# Reading the interface of a minibinder, mutation by mutation

The target is an MPN domain-containing protein from Actinomycetota.

Target sequence: MTSDLTRALQVSASVMNQIGKHAILCYPEEACGLLVGSGATNTVLEFHPTENTAKSARVYTINAREHLIIEREAENAGLEVIGVIHSHTHTEAYPSSTDVAQAPDPTWQYMIVTLKRGVPEPRNFRIINEVITETLIQVS

Starting minibinder sequence: SLEELKDKVFKLLLRMNFFNDVSEETKEKLLKGFDDFDRSGSEEDLEKFMKIARKVIEKAKEDPEDENVKIFFAGLAKL

In silico complex, binder last:
Amino acid sequence: MTSDLTRALQVSASVMNQIGKHAILCYPEEACGLLVGSGATNTVLEFHPTENTAKSARVYTINAREHLIIEREAENAGLEVIGVIHSHTHTEAYPSSTDVAQAPDPTWQYMIVTLKRGVPEPRNFRIINEVITETLIQVS
Amino acid sequence: SLEELKDKVFKLLLRMNFFNDVSEETKEKLLKGFDDFDRSGSEEDLEKFMKIARKVIEKAKEDPEDENVKIFFAGLAKL
């Protein structure tokens, strides 16, 4: 009954490919970016890569100006920022204690892509009051 | 150093994910080959990995106008 609390996140193969490529291009730094789409259908329609201002292999920080611009553009297009992606370079795709402590919005999808095995492997989570719940990614 | 070399080879492995026409069997051989080299650090294991990687790269050169192939080679100069 893994799906009783959270719907699967809908993502096209094209968007997933963009996310994986961004993670690879950022290595050895953690990649980050924003997921834009529809919360009503739990669907990612666009991936927006962002600069990791921490410049680190172990942590990420999204540029606040980029975040604001992307959020405004999404709203103008009738969409919304529904989540964030970051990469883990050498650890599993699971939220660290730092990731949980710094999760900015409990309504967001938190996608993590690990590069640990030499191929991008995504997992998706909800983080609500520090409780981590994994959701499925449905690729179409 | 050995750790720097392992990191460069790992970067190469990651960027090979850009190639579209690599069989699942060949992808598995690349991943296993890297894992063997990463564990041992031996020149023998590196050579085995590089032999497979080189064949994949040479095949990719047959389609030089593919955007993923262009991206791969543009980034290779930084390794």
């Amino acid at each position: 009954m893994t799906s009783d609390l959270t719907r699967a996140l809908q993502v096209s193969a094209s968007v997933m490919n963009q996310i994986g490529k961004h993670a690879i291009l950022c290595y050895p730094e953690e990649a980050c970016g924003l997921l834009v789409g529809s919360g009503a259908t739990n669907t990612v329609l666009e991936f927006h890569p962002t600069e990791n201002t921490a410049k680190s292999a172990r942590v990420y920080t999204i540029n606040a100006r980029e975040h604001l611009i992307i959020e405004r553009e999404a709203e103008n297009a009738g969409l919304e920022v529904i989540g964030v992606i970051h990469s883990h370079t050498h650890t599993e795709a699971y939220p660290s204690s730092t990731d949980v402590a710094q999760a900015p919005d409990p309504t967001w999808q938190y996608m993590i892509v690990t590069l640990k095995r030499g191929v991008p492997e995504p997992r998706n989570f909800r983080i609500i009051n520090e409780v981590i719940t994994e959701t499925l990614i449905q690729v179409s | 150093s050995l750790e720097e070399l392992k990191d460069k080879v790992f970067k190469l492995l990651l960027r090979m994910n850009f190639f579209n026409d690599v069989s699942e069997e060949t992808k598995e051989k690349l991943l296993k080959g890297f894992d063997d080299f990463d564990r041992s650090g031996s020149e023998e294991d590196l050579e085995k990995f590089m032999k497979i990687a080189r064949k994949v790269i040479e095949k990719a050169k047959e389609d030089p106008e593919d955007e993923n192939v262009k991206i791969f080679f543009a980034g290779l100069a930084k390794l």

All structures and changes in binding described here are computational predictions, not experimental observations.

## The binder's first helix and the loop after it

The first mutant, D7E, is predicted to bind better. Like the aspartate it replaces, Glu7 hydrogen-bonds to the target's Tyr27, but its longer side chain also rests against that tyrosine. This may outweigh the contact that the binder's Phe10 loses with the target's His90. D7E is kept.

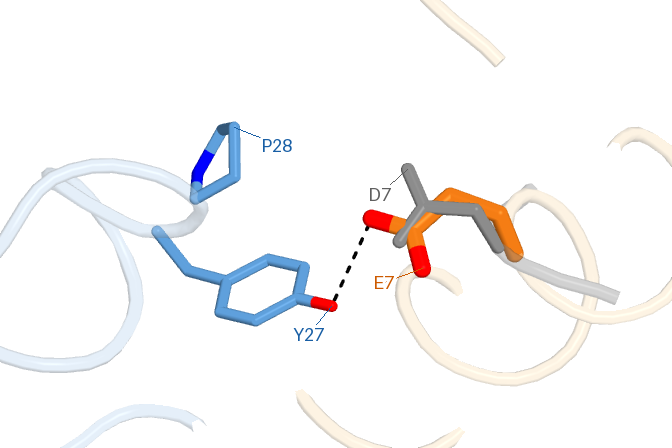
D7E beside the target's Tyr27 and Pro28, with the old side chain in gray, the new one in orange and target residues in blue. Here and below, any dashes link polar atoms that lie close in one sampled model; the text follows the consensus of the predictions, so the two can differ.

Adding N20L is expected to enhance affinity, and it too is carried forward. Neither side chain at this loop position makes steady contact with the target, so any effect is probably indirect. Elsewhere, the binder's Phe10 regains the target's His90, and its Lys11 gains a hydrogen bond to the target backbone at Tyr27. Glu7 moves from Tyr27 to the target's Pro28, while the binder's Asn17 leaves the target's Ile24.

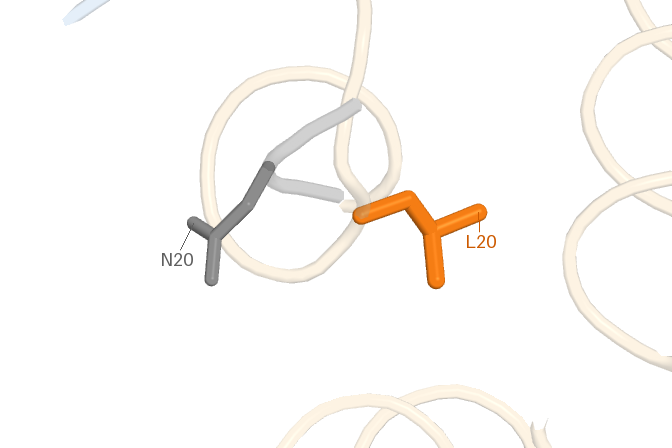
N20L, with the old binder laid onto the new pose and no target residue near enough to draw.

With F18I, the modelled interaction gets much weaker. The binder's Phe18 spreads across the target's Asn17, Gly20, Lys21, Ile24 and Pro120, whereas isoleucine reaches only Ile24 and Pro120. A compact, branched side chain apparently cannot cover the surface that a flat ring does, and Phe18 stays.

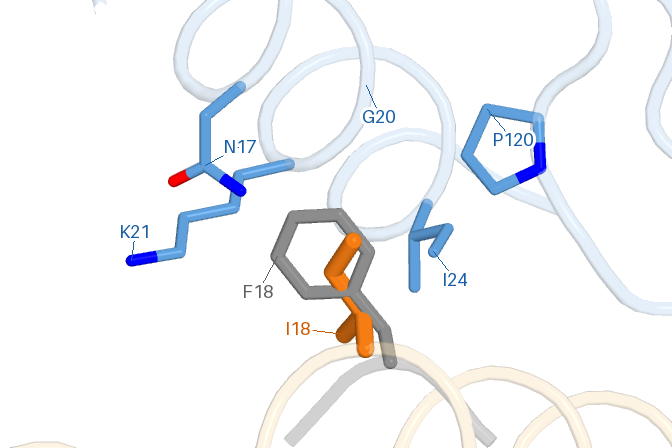
F18I with the target's Asn17, Gly20, Lys21, Ile24 and Pro120.

The double mutant N17L/F18Y is predicted to bind far worse and is dropped. Leucine cannot make the side-chain hydrogen bond that the binder's Asn17 offers the target backbone at Gly118, and tyrosine adds a hydroxyl to the ring lying against the target's helix. The mutant cannot be placed reliably on the target, so its contacts are unknown, and either mutation could be responsible.

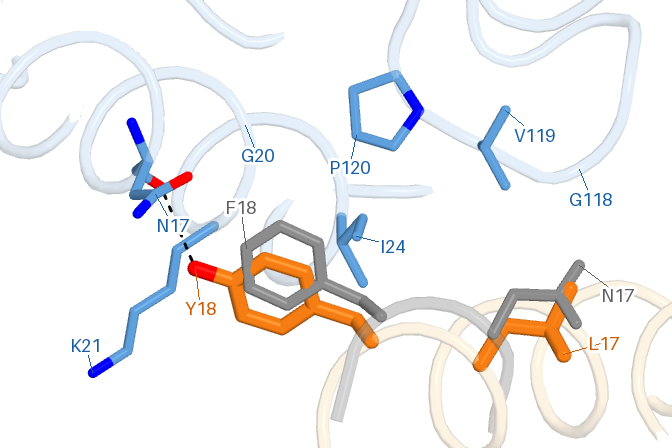
N17L/F18Y with target residues including Lys21, Ile24, Gly118 and Pro120.

## Facing the target's loops

F10L is expected to reduce affinity sharply. The binder's Phe10 sits among the target's Tyr27, His90 and Gly118, each from a different loop, and leucine retains only Tyr27. The binder's Lys11 also loses its hydrogen bond to the target backbone, although its Leu14 picks up the target's Val119. Being hydrophobic does not seem to be enough at position 10.

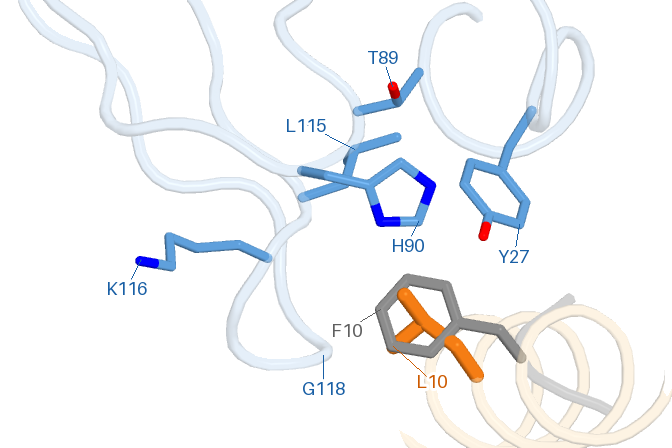
F10L with target residues including Tyr27, His90 and Gly118.

E7A/L31R makes the modelled interaction weaker. Ala7 gives up the glutamate's contact with the target's Pro28 and only grazes Tyr27. On the binder's second helix, Arg31 lies against the target's Arg117 as leucine did. Both the lost contact and the meeting of positive charges are possible costs, which this mutant cannot separate. Neither mutation is kept.

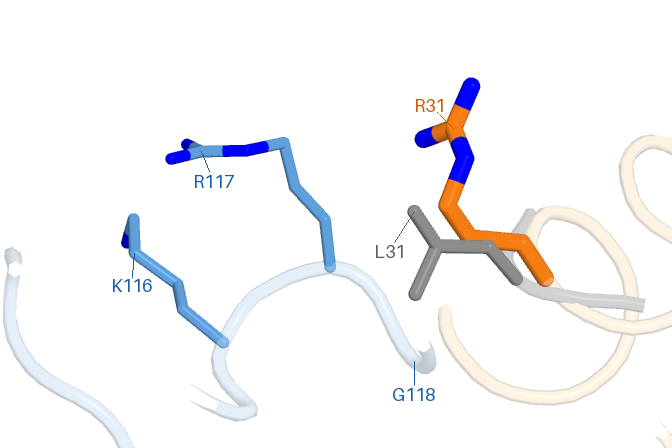
L31R beside the target's Lys116, Arg117 and Gly118.

The F10K mutant is predicted to bind much worse than the best design so far. Lys10 stays against the target's Tyr27 and trades His90 and Gly118 for hydrogen bonds to the target backbone at Thr89 and Leu115. In the binder, Glu7 also gains hydrogen bonds, but Lys11 loses its bond to Tyr27 and Leu13 leaves Gly118. The new polar contacts seem a poor exchange for a ring, perhaps because partly burying a charge is costly.

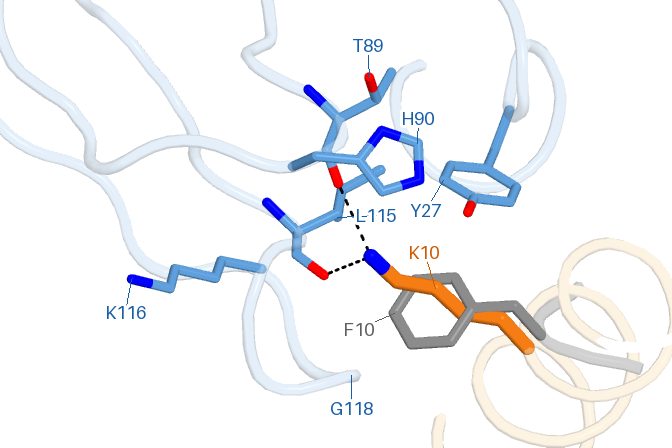
F10K with target residues including Tyr27, Thr89 and Leu115.

L31V is expected to hurt binding badly. Leu31 leans on the target's Arg117, while the shorter valine only brushes Arg117 and Gly118. The binder's Lys11 again loses its hydrogen bond to the target's Tyr27. Position 31 probably needs enough length to reach across from the second helix, and valine is not adopted.

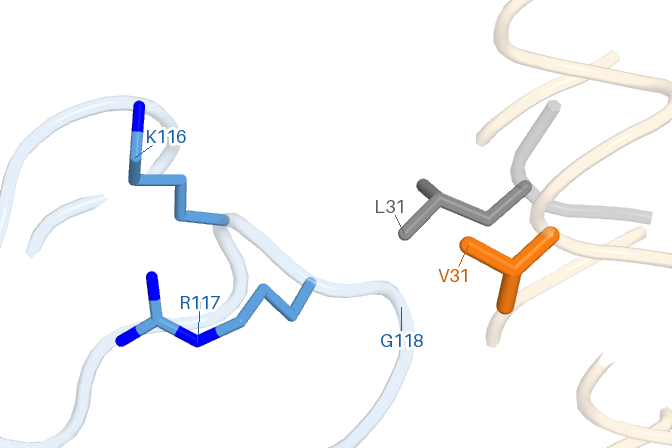
L31V beside the target's Lys116, Arg117 and Gly118.

With R15L/L31M, the modelled interaction gets stronger, and both mutations join D7E/N20L in the best design so far. Leu15, like the arginine before it, only skims the target's Ile24 and Leu25, and Met31 keeps the contact with the target's Arg117. The visible gain is that the binder's Lys11 now settles against Leu25. Leucine may suit those nonpolar neighbors, or flexible methionine may fit the loop more closely, but neither mutation can be credited alone.

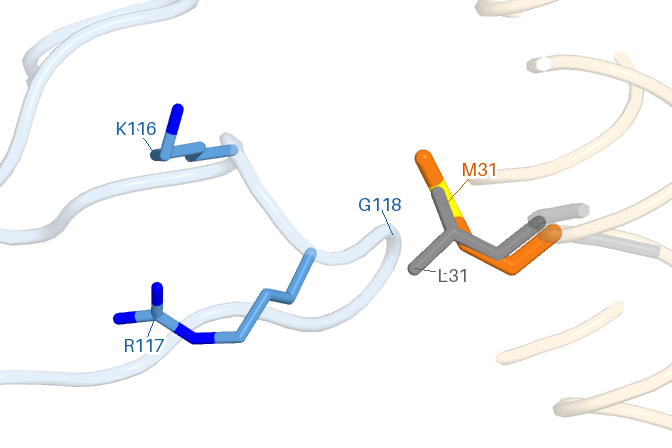
L31M beside the target's Lys116, Arg117 and Gly118.

F10H leaves predicted affinity about the same, so Phe10 stays. Histidine loses the target's His90 and Gly118, but lies against its Tyr27 and Lys116 and hydrogen-bonds to Tyr27 and the backbone of Leu115. Set beside leucine and lysine, this suggests that the site favors a flat aromatic ring, even a polar one.

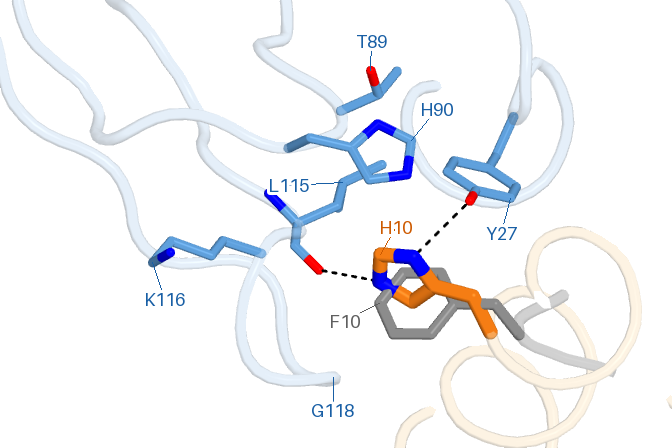
F10H with target residues including Tyr27, Leu115 and Lys116.

## Between the target's helix and its loops

L14S/F18S is expected to reduce affinity greatly. The binder's Leu14 normally nestles among the target's Ile24, Tyr27, Leu115 and Gly118. Ser14 keeps Ile24 and hydrogen-bonds to the Gly118 backbone, while Ser18 hardly reaches the surface that Phe18 covered. The binder shifts, and its Asn17 loses the hydrogen bond to Gly118. Removing so much nonpolar bulk probably undermines the center of the interface, though each mutation's share is unknown.

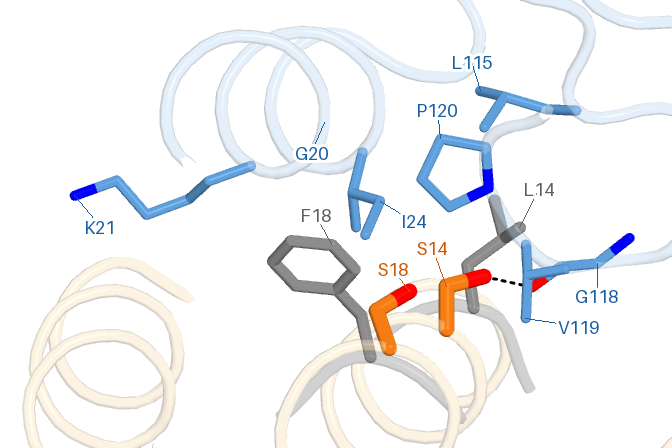
L14S/F18S with target residues including Ile24, Leu115, Gly118 and Pro120.

For L13R/F19D, predicted binding is far worse. Arg13 keeps the leucine's contact with the target's Gly118 and adds a hydrogen bond to its backbone. Asp19, however, has no stable partner, where Phe19 rested on the target's Lys21. The binder's Phe18 also slips off the target's Asn17, Gly20 and Pro120 toward Leu25. That displacement may explain the loss, but it cannot be assigned to either mutation.

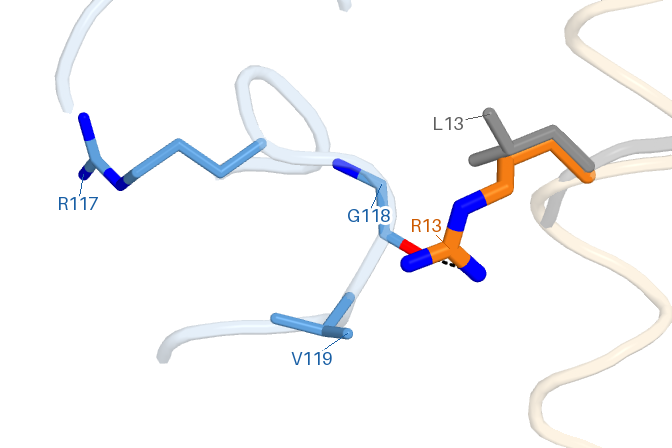
L13R beside the target's Arg117, Gly118 and Val119.

The modelled interaction is essentially unchanged by F10W. Tryptophan preserves the contacts with the target's Tyr27, His90 and Gly118 and extends to Lys116 and Arg117. This fits a preference for aromatic rings, but the extra reach brings no clear benefit, and Phe10 is retained.

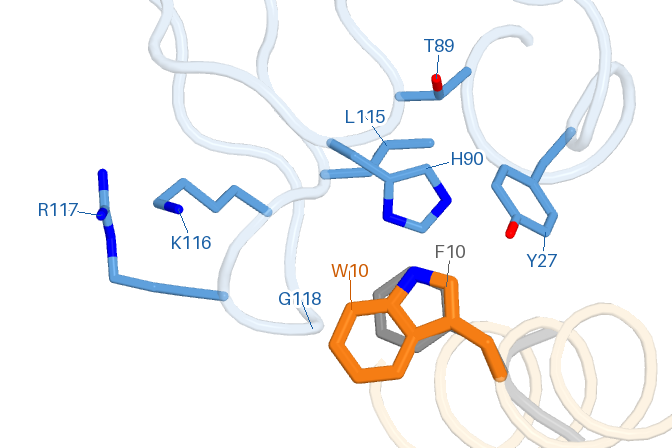
F10W with target residues including Tyr27, His90, Lys116 and Arg117.

## Along the target's helix

K11R is expected to hurt binding. The binder's Lys11 lies along the target's Leu25 and Tyr27 and hydrogen-bonds to the backbone of both. Arginine still touches Tyr27 but makes neither bond. Since the charge is the same, the likely difference is shape, with lysine's small tip better suited to the backbone where the target's helix ends.

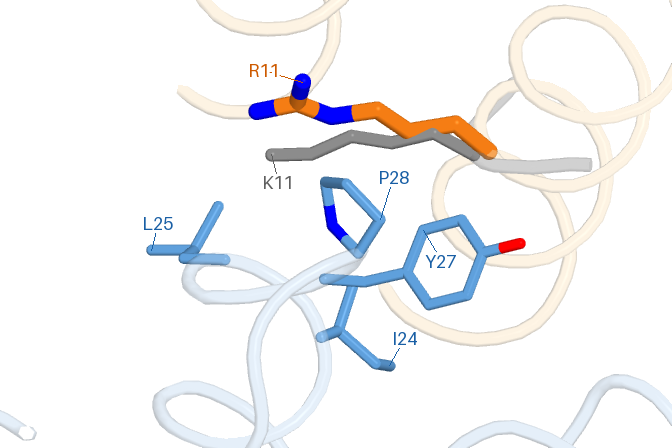
K11R with the target's Ile24, Leu25, Tyr27 and Pro28.

On the binder's fourth helix, I71D is predicted to make little difference and is not kept. Ile71 scarcely meets the target's Lys21, whereas aspartate forms a salt bridge with it. The attraction may only just repay the cost of drawing both charges away from water.

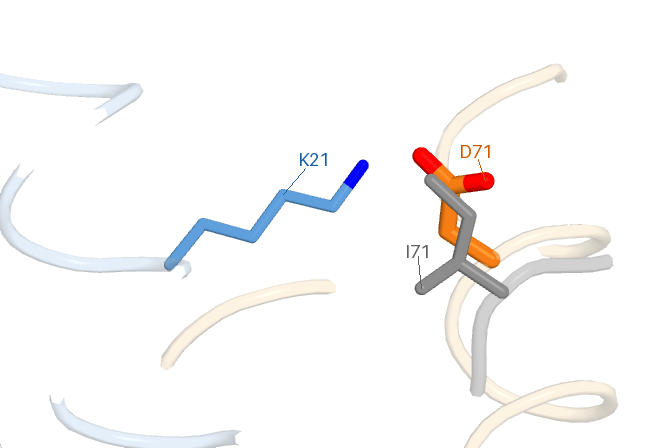
I71D beside the target's Lys21.

F18L makes the modelled interaction much weaker. Leucine holds on to the target's Lys21 and Ile24 but loses its Asn17, Gly20 and Pro120. As with isoleucine, the missing ring is the likely cause: glycine has no side chain, so Gly20 leaves a shallow patch that a broad aromatic face can cover.

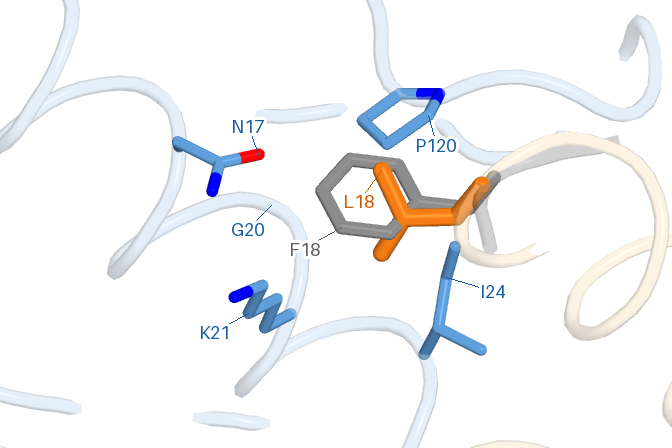
F18L with the target's Asn17, Gly20, Lys21, Ile24 and Pro120.

A large drop in affinity is expected for E7M/F18A. Met7 keeps the contact with the target's Pro28 and adds Tyr27, but Ala18 makes only glancing contact with the target's Lys21 and Ile24. A new hydrogen bond from the binder's Asn68 to Lys21 does not compensate. The single mutants at position 18 point to the lost ring, although E7M's own effect is not isolated.

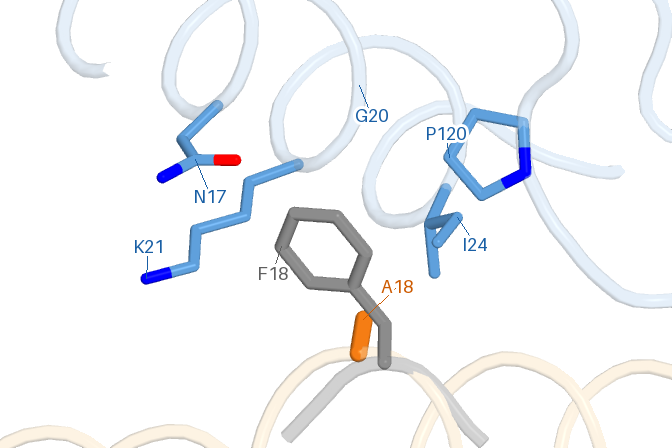
F18A with the target's Asn17, Gly20, Lys21, Ile24 and Pro120.

## The binder's second and fourth helices

M31R/L76Y is predicted to bind about as well as the best design so far, which stays in place. Arg31 remains against the target's Arg117 and adds hydrogen bonds to the backbone of Lys116 and Arg117, while the binder's Leu13 loses the target's Gly118. Position 76 has no lasting target contact before or after. Arginine thus seems tolerable at position 31, at least alongside L76Y.

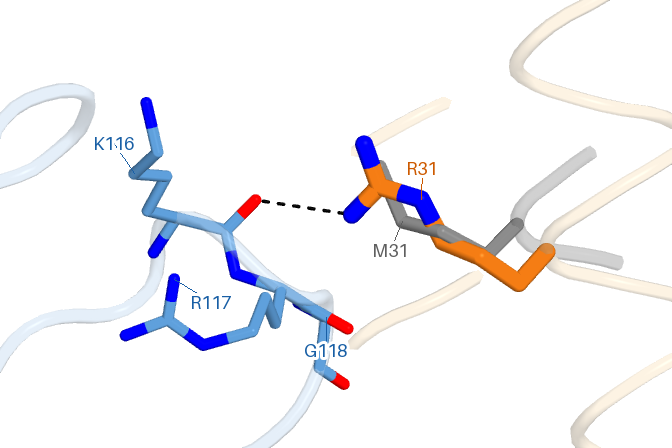
M31R beside the target's Lys116, Arg117 and Gly118.

## What the target wants from a binder

The best design overall carries D7E/R15L/N20L/L31M and is predicted to bind far better than the starting design, with a confidently modelled interface.

Final sequence: SLEELKEKVFKLLLLMNFFLDVSEETKEKLMKGFDDFDRSGSEEDLEKFMKIARKVIEKAKEDPEDENVKIFFAGLAKL

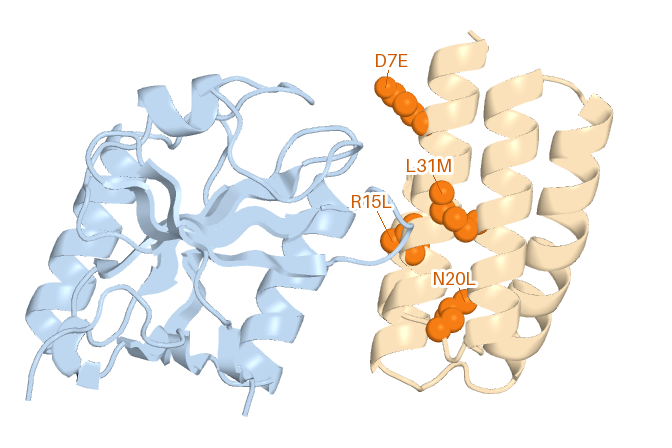
The final complex, with the target in pale blue, the binder in pale orange and side chains that differ from the start as orange spheres.

The predictions favor an interface carried by the binder's first helix. Position 18 prefers phenylalanine, spread over the target's Gly20, Lys21, Ile24 and Pro120. Position 10 prefers an aromatic ring beside the target's Tyr27, with phenylalanine, histidine and tryptophan about equal. Between them, Leu14 supplies nonpolar bulk, while the binder's Lys11 and Asn17 hydrogen-bond to the target backbone, though the evidence for positions 14 and 17 comes only from double mutants.

Around this core, the predictions favor glutamate over aspartate at binder position 7, leucine over asparagine at 20, and a side chain at 31 long enough to reach the target's Arg117. They argue against nonaromatic residues at binder positions 10 and 18, arginine at 11 and valine at 31, and against giving up broad nonpolar contact in exchange for extra hydrogen bonds.